The target is PTS mannose/fructose/sorbose transporter subunit IIB from Lactobacillales.

Target sequence: MIQLVRIDDRLLHGQVAYSWKAELGYEAIVIVSNSAAEDNIRKAAIKMAKPDGVKLAIRNEEEAVALLKNSKLEALNVFVVVDSIQTADYVLRALDQKVKLNIGGIQKADNKEPLASFAYVTNDDKQMLRDLEADGFDIEFKLVPSDKPKKLTELDK

Starting binder sequence: MSERYRGLSVEELYREAVRQLRRAGFSEREAREIIKLYVGPDPPEEEKKALLRRLIERAEREQ

The predicted pose of the binder on its target:
């Protein structure tokens, strides 16, 4: 069963891998990124960050959805990590069940404003998150498992 | 495992991580990029040291 979909534009790095392993008990990680699926250096960094004994798949959006719908994964605790709100929207809406969305890391960029110290977004990004909530998806802003989760309404002024 | 690299500075740990990744088959440039991606932006010094130690140990196993 998919335990969580997390947005982290660094995908999987040492801090995320171990802290979220303890929280979720995940047995498989599915990394969803059209760019990382074709980047051998980024794949190497992700592979180095993977906890021992965890299955890893790094896929583009379409292949990831096909994999996540595979019944072999239903028996595993699955952690899904995506690199953008757009990829999160695609994956979440394609799944047969609603899965919680965790906003974990979105770095600064020229046209982005902070919603949280760890999450920078555009107005279009905020509207996409509002649309997801309106459609019944549960969204939390939470950097590390020990943090108190925050909702978009608490952060969007 | 955490004891093997105790007492090393961030700089010393970084250089060891580069060395181990090169032995695993990466160029120095590739190794530096892998470390950058693995560690992330500006973690606290103690966290950065812990991350570098873990990366060194993982890179040793990949040889």
């Amino acid at each position: 069963m998919i335990q969580l979909v997390r947005i982290d534009d660094r995908l999987l790095h040492g801090q995320v891998a171990y802290s979220w392993k303890a929280e979720l008990g995940y047995e498989a990680i599915v990394i969803v990124s059209n760019s990382a699926a074709e980047d051998n250096i980024r794949k190497a960094a992700i592979k180095m960050a993977k906890p021992d004994g965890v299955k890893l798949a790094i896929r583009n959006e379409e292949e990831a959805v096909a994999l996540l719908k595979n019944s072999k994964l239903e028996a595993l605790n699955v952690f899904v990590v995506v690199d953008s709100i757009q990829t999160a929207d695609y994956v979440l809406r394609a799944l047969d069940q609603k899965v919680k969305l965790n906003i974990g890391g979105i770095q600064k960029a020229d046209n982005k404003e902070p919603l949280a110290s760890f999450a920078y977004v555009t107005n279009d990004d905020k509207q996409m998150l509002r649309d997801l909530e309106a459609d019944g998806f549960d969204i939390e802003f939470k950097l590390v498992p020990s943090d108190k989760p925050k909702k978009l309404t608490e952060l969007d002024k | 495992m955490s004891e093997r690299y105790r007492g090393l500075s961030v700089e010393e740990l970084y250089r060891e991580a580069v060395r181990q990744l090169r032995r695993a088959g990466f160029s120095e440039r590739e190794a530096r990029e892998i470390i950058k991606l693995y560690v992330g932006p500006d973690p606290p010094e103690e966290e950065k040291k812990a991350l570098l130690r873990r990366l060194i140990e993982r890179a040793e196993r990949e040889q």

All structures and binding effects here are model predictions, and experiments might show otherwise.

Round 1 introduced Y38L/R54Y into the starting binder, the first reference. Y38, in helix 2, lay against target G14, M48 and A49 and made a backbone hydrogen bond with G14, while R54, in helix 3, rested on target Y18. Predicted affinity was lower, and the pair was dropped. The variant could not be placed reliably on the target, so neither substitution could be singled out.

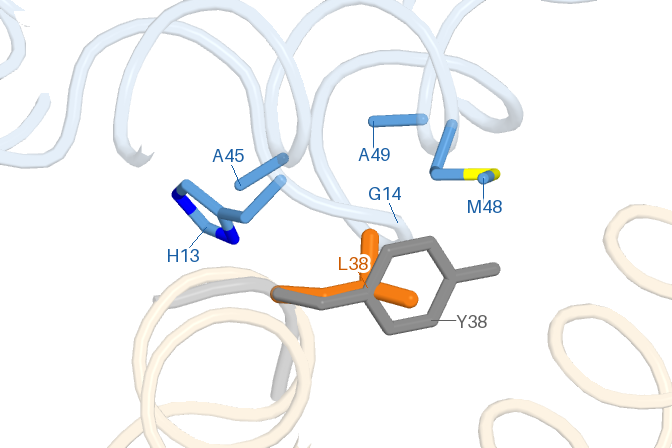
Y38L near target H13, G14, A45, M48 and A49, with the old side chain gray, the new one orange and target residues blue. The close-ups each come from a single predicted structure, whose polar contacts are dashed; a bond that most other predictions lack is treated as absent in the text.

Round 2 tested K48I at a helix 3 position with no consistent target contact. The variant was superior by the score and became the reference. I48 also stayed clear of the target, but the backbones of binder V39 and P41 gained hydrogen bonds to target Q15, as binder E47 lost its packing there. The benefit was probably indirect, perhaps through a shift in the nearby loop.

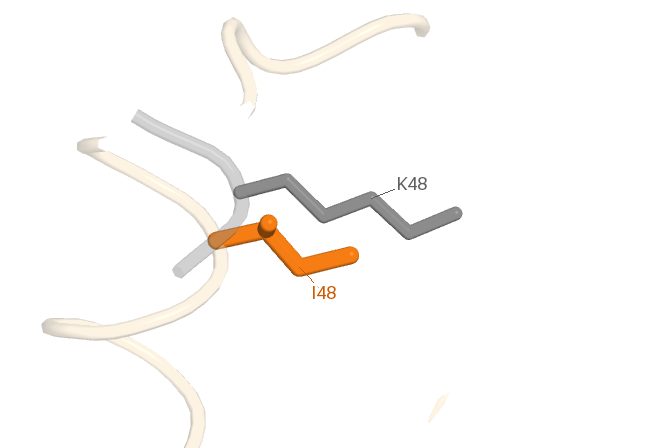
K48I, with no target residue close enough to be drawn.

Round 3 combined F26I/E47S/L51I. Loop residue F26 packed against target I41 and A44; in helix 3, E47 grazed target Q15 and L51 covered G14 and Q15. The predicted effect was negative, and the reference stood. I26 and S47 made no lasting contact, and I51 retained only Q15, suggesting that the new side chains covered too little surface.

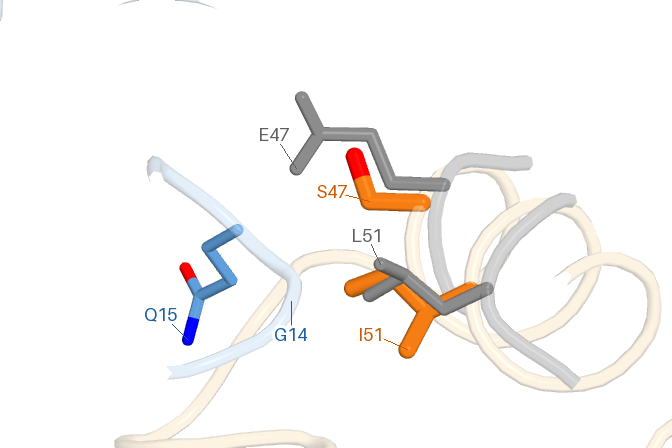
L51I and E47S beside target G14 and Q15.

In round 4, F26Y/Y38V replaced the ring on target I41 and A44 and the ring on target G14, M48 and A49. Predicted affinity was much higher, and both substitutions were carried forward. Y26 preserved the phenylalanine's contacts, while V38 kept the backbone bond to G14 and settled on A45 and A49. Binder L21 now reached target M48, P41 met H13, and R58 bonded to Y18, although a few other contacts lapsed. A compact valine may have allowed a closer fit against the target's alanines, but its share could not be separated from that of Y26.

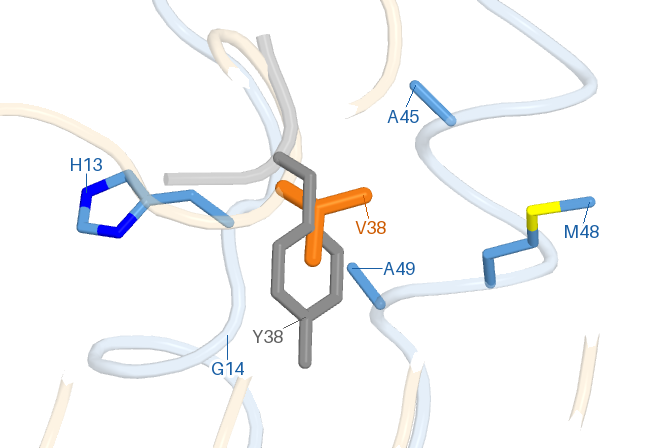
Y38V among target H13, G14, A45, M48 and A49.

Round 5 tried L37V/G40A/R54Q. L37, in helix 2, packed on target R42 and A45, loop residue G40 brushed H13, and R54 lay on Y18. This design proved far inferior by the score and was discarded. V37 lost R42, Q54 left Y18 for a faint contact with M48, and A40 only skimmed H13 and G14. Shortening two packed side chains was a plausible cause.

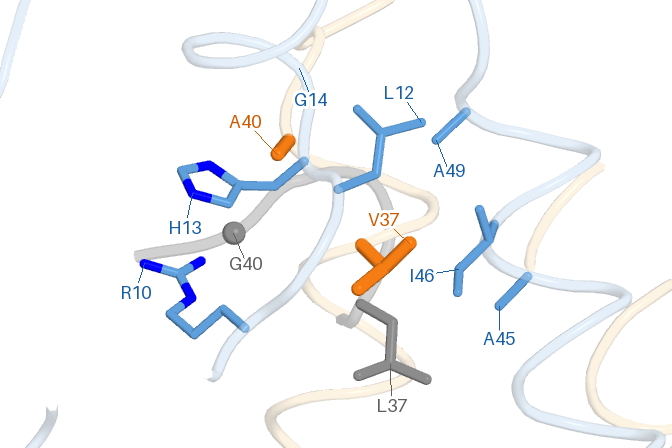
L37V and G40A with target R10, L12, H13, G14, A45, I46 and A49.

Round 6 made L37M/A59R/E62Y. Besides L37 on target R42 and A45, this changed two helix 3 residues: A59, which had no regular partner, and E62, which formed a salt bridge with target K47. The predicted effect was strongly negative, leaving the reference in place. M37 added target I41 to its contacts, but R59 scarcely reached M48 and Y62 gave up the bridge. Binder R58 also lost its bond to Y18 and its packing on M48, so disruption along helix 3 may have outweighed any extra packing.

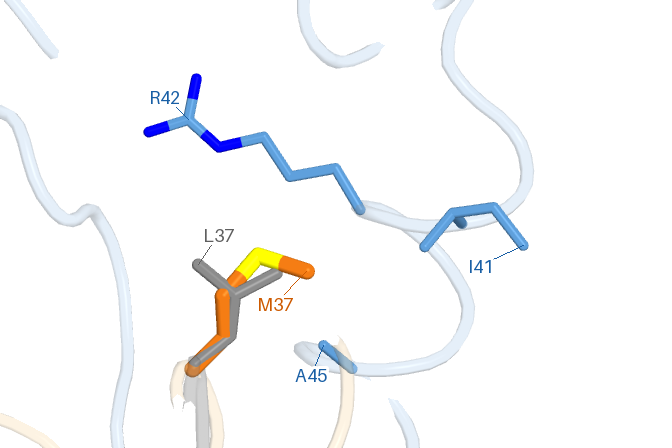
L37M against target I41, R42 and A45.

Round 7 paired G40S/R58A. G40 lightly touched target H13, whereas R58, in helix 3, hydrogen-bonded to target Y18 and the backbone of M48 and K50, packed on M48 and formed a salt bridge with D52. Predicted affinity was far lower, and the pair was rejected. The binder adopted a different pose, with S40 bonded to G14 through the backbone and A58 just reaching I41. Alanine has none of arginine's length, charge or side-chain hydrogen-bond donors, so the loss of an anchor seemed likely.

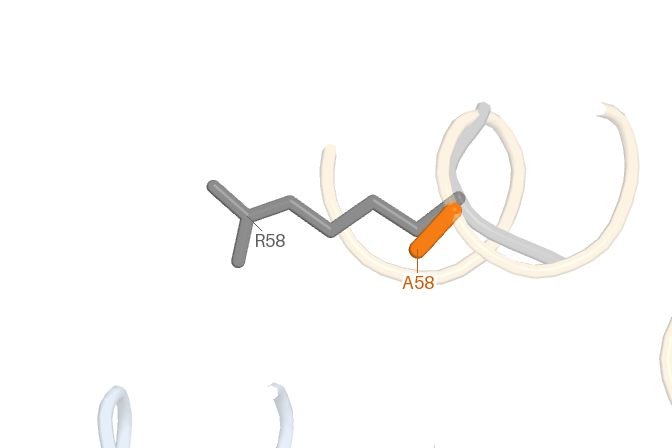
R58A, with the old binder laid onto the new pose and no target residue close enough to be drawn.

Round 8 tested P43F alone, in the loop between helices 2 and 3, where proline made marginal contact with target Q15. By the score it was inferior, and it was not kept. F43 packed on target H13 and Q15, but binder P41 came away from R10 and H13. The ring apparently gained its contacts at a neighbor's expense.

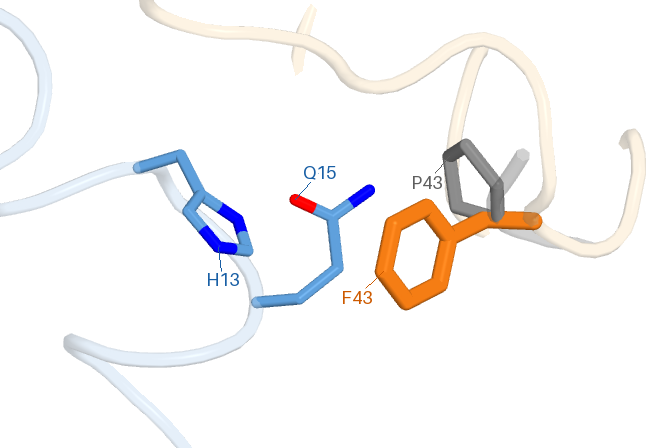
P43F beside target H13 and Q15.

In round 9, L51V shortened a side chain that now lay on target G14 and Y18. The predicted effect was negative, so the reference was unchanged. V51 kept only a slight contact with G14. In this setting, valine was probably too short to fill the space leucine had occupied.

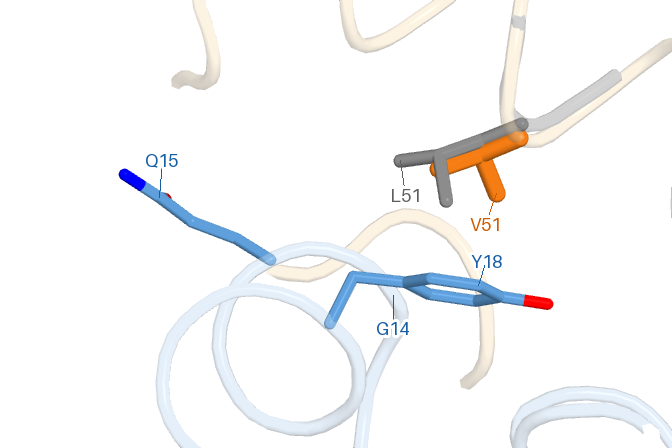
L51V near target G14, Q15 and Y18.

Round 10 applied E30D/E47S/L51I. E30, in helix 2, rested on target I41, E47 hydrogen-bonded to Q15, and L51 touched G14 and Y18. Predicted affinity came out lower, and the set was abandoned. D30 still met I41, but S47 lost the hydrogen bond and I51 lost Y18. Either loss could have contributed.

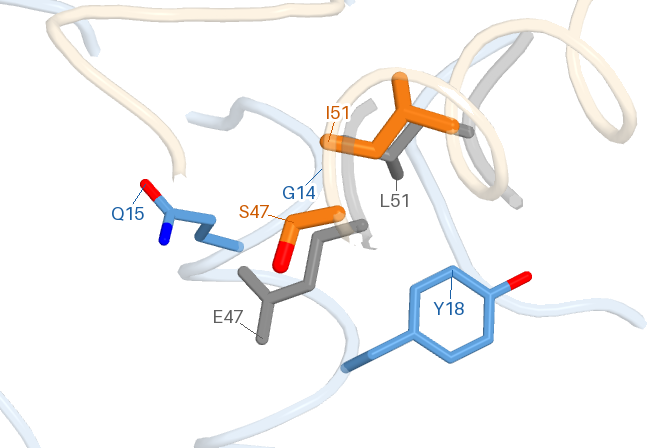
L51I and E47S near target G14, Q15 and Y18.

Round 11 joined G40S/P43F, at loop positions that only grazed target H13 and Q15, respectively. The predicted effect was roughly neutral, and the reference was retained. S40 packed on H13 and bonded to Q15 through its backbone, while F43 reached H13, Q15 and V144. Binder K36 gained a backbone bond to target R10, though P41 again lost its contacts. Compared with round 8, serine seemed to offset the cost of the phenylalanine.

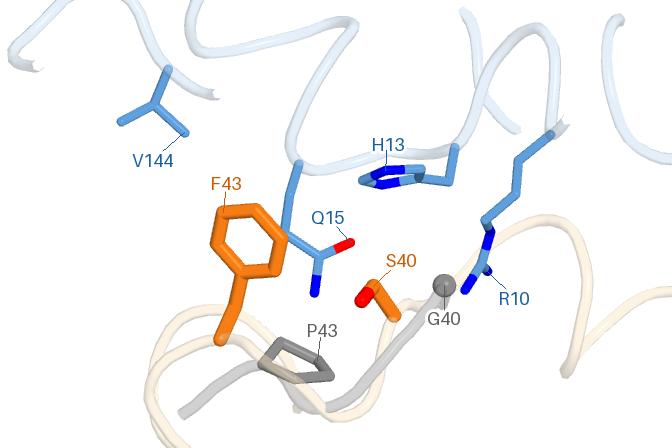
P43F and G40S with target R10, H13, Q15 and V144.

Round 12 examined L37A/E47D, trimming the leucine on target R42 and A45 and the glutamate bonded to Q15. The result was markedly inferior by the score and was set aside. A37 made only glancing contacts with target L12, H13 and A45, D47 lost the hydrogen bond, and binder E33 left target I41. As in round 5, a smaller residue at binder position 37 appeared to leave the target helix poorly covered.

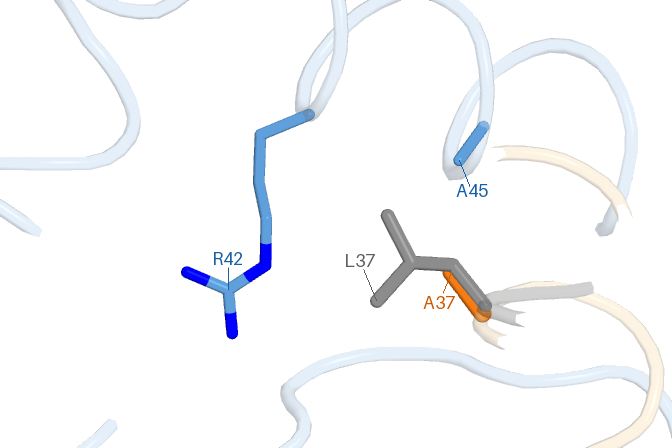
L37A facing target R42 and A45.

Round 13 removed three charges from helix 3 with R54Y/R58Q/E62Q. R54 had packed on target Y18, R58 had engaged Y18, M48, K50 and D52, and E62 had paired with K47. Predicted affinity was much lower, and none was adopted. Y54 hydrogen-bonded to D52 and the K50 backbone, but Q58 and Q62 merely packed on M48. The new neutral bonds probably could not replace the salt bridges and the arginine's hydrogen bonds.

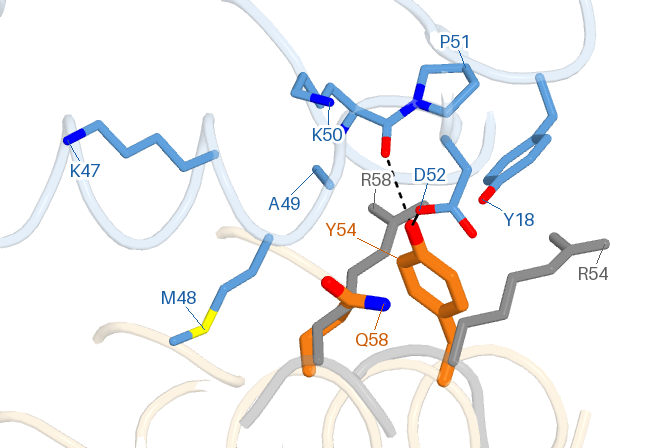
R58Q and R54Y near target Y18, K47, M48, K50 and D52.

Round 14 brought together G40S/P43F/L51V, altering the loop residues at the edge of target H13 and Q15 and the leucine on G14 and Y18. The predicted effect was positive, and this variant became the reference. S40 and F43 repeated their round 11 contacts, V51 packed on G14 and Q15, and binder Y26 extended to target M48. Only L51V distinguished this design from round 11, so a substitution that was unfavorable alone helped here. The remodeled loop may have brought helix 3 into a position that suited the shorter side chain.

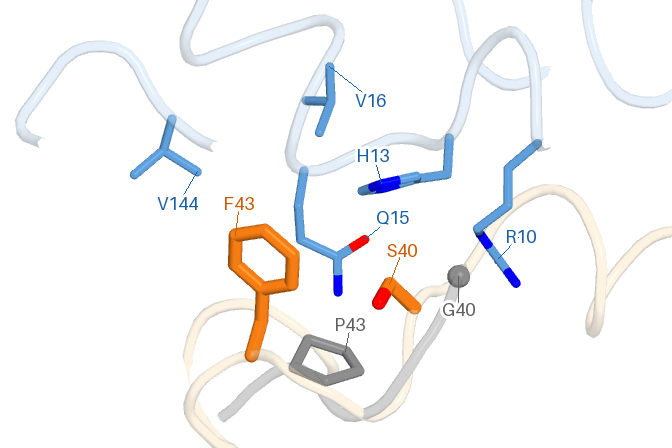
P43F and G40S with target R10, H13, Q15, V16 and V144.

In round 15, F43K replaced the ring lying on target H13, Q15 and V144. The variant was far inferior by the score, and phenylalanine stayed. K43 touched only Q15, and binder S40 exchanged its packing on H13 for hydrogen bonds to R10 and H13. A flexible, charged chain presumably could not substitute for a broad nonpolar face.

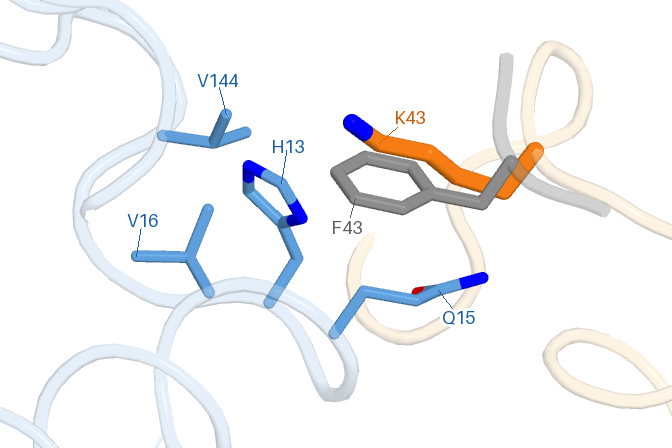
F43K near target H13, Q15, V16 and V144.

Round 16 tested S40T/R54V/R61H. S40 engaged target H13 and Q15, R54 both packed on and bonded to Y18, and R61, in helix 3, formed a salt bridge with D52. The predicted effect was strongly negative, and the reference held. T40 kept the serine's contacts and added a bond to H13, though binder F43 lost that histidine. V54 hardly reached Y18 or M48, and H61 had no stable partner, making the lost arginines the likelier cause.

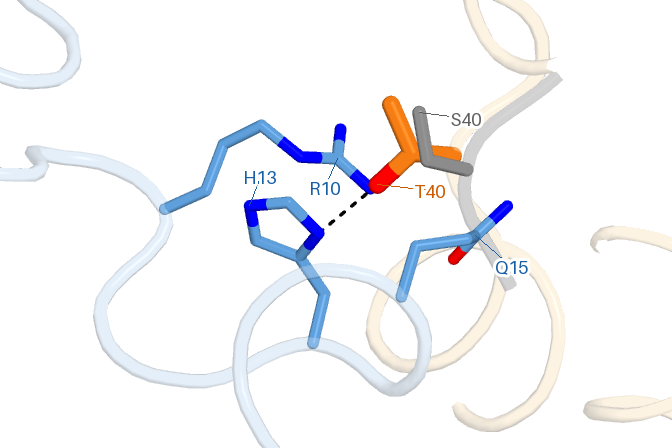
S40T beside target R10, H13 and Q15.

Round 17 made F43D/E47D, with F43 covering target H13, Q15 and V144 and E47 now only brushing Q15. Predicted affinity was lower, and the pair was not kept. D47 packed on Q15, but D43 only skimmed G14 and Q15, and binder S40 lost its backbone bond to Q15. As with lysine, removing the ring seemed to weaken the loop's fit.

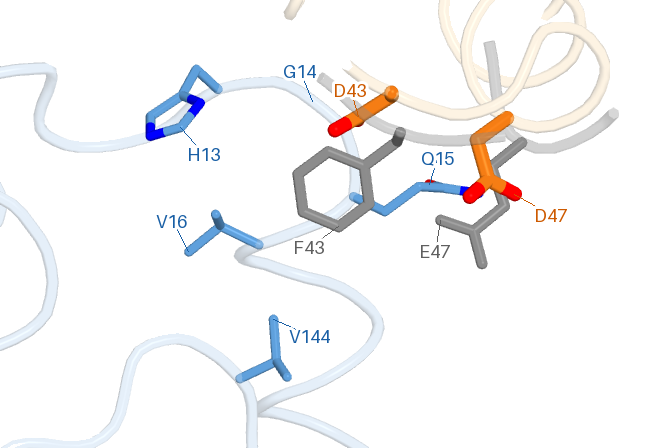
F43D and E47D near target H13, G14, Q15, V16 and V144.

The best design was that of round 14, carrying F26Y/Y38V/G40S/P43F/K48I/L51V. It had a confidently modeled interface and a much higher predicted affinity than the starting binder.

Final binder sequence: MSERYRGLSVEELYREAVRQLRRAGYSEREAREIIKLVVSPDFPEEEIKAVLRRLIERAEREQ

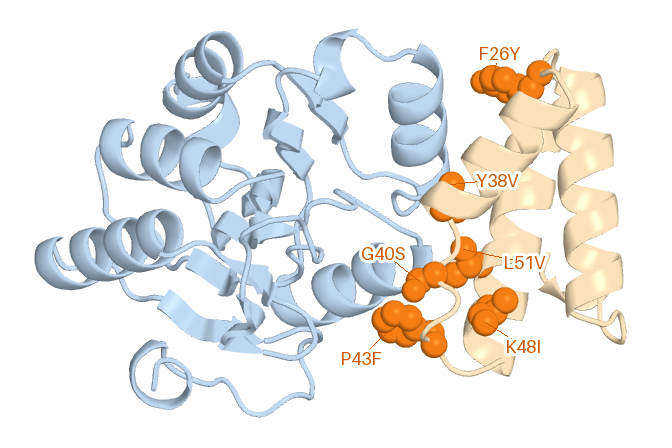
The final complex, with the target pale blue, the binder pale orange and side chains that differ from the start as orange spheres.

For this target, the predictions favor nonpolar packing along the helix from I41 to A49. The binder supplied it with an aromatic residue at 26, a leucine at 37 and a compact valine at 38, whose backbone bonded to target G14. Around target H13, Q15 and V144, they favor binder S40, F43 and V51 as a set, since neither F43 nor V51 helped alone. Isoleucine at binder position 48 was preferred to lysine despite making no consistent contact.

The predictions also favor long, charged side chains on binder helix 3: R54 against target Y18, R58 reaching Y18, D52 and the nearby backbone, R61 paired with D52, and E62 paired with K47. They argue against removing these charges or shortening L37, although that evidence came from combined substitutions, and against placing a charged residue at binder position 43.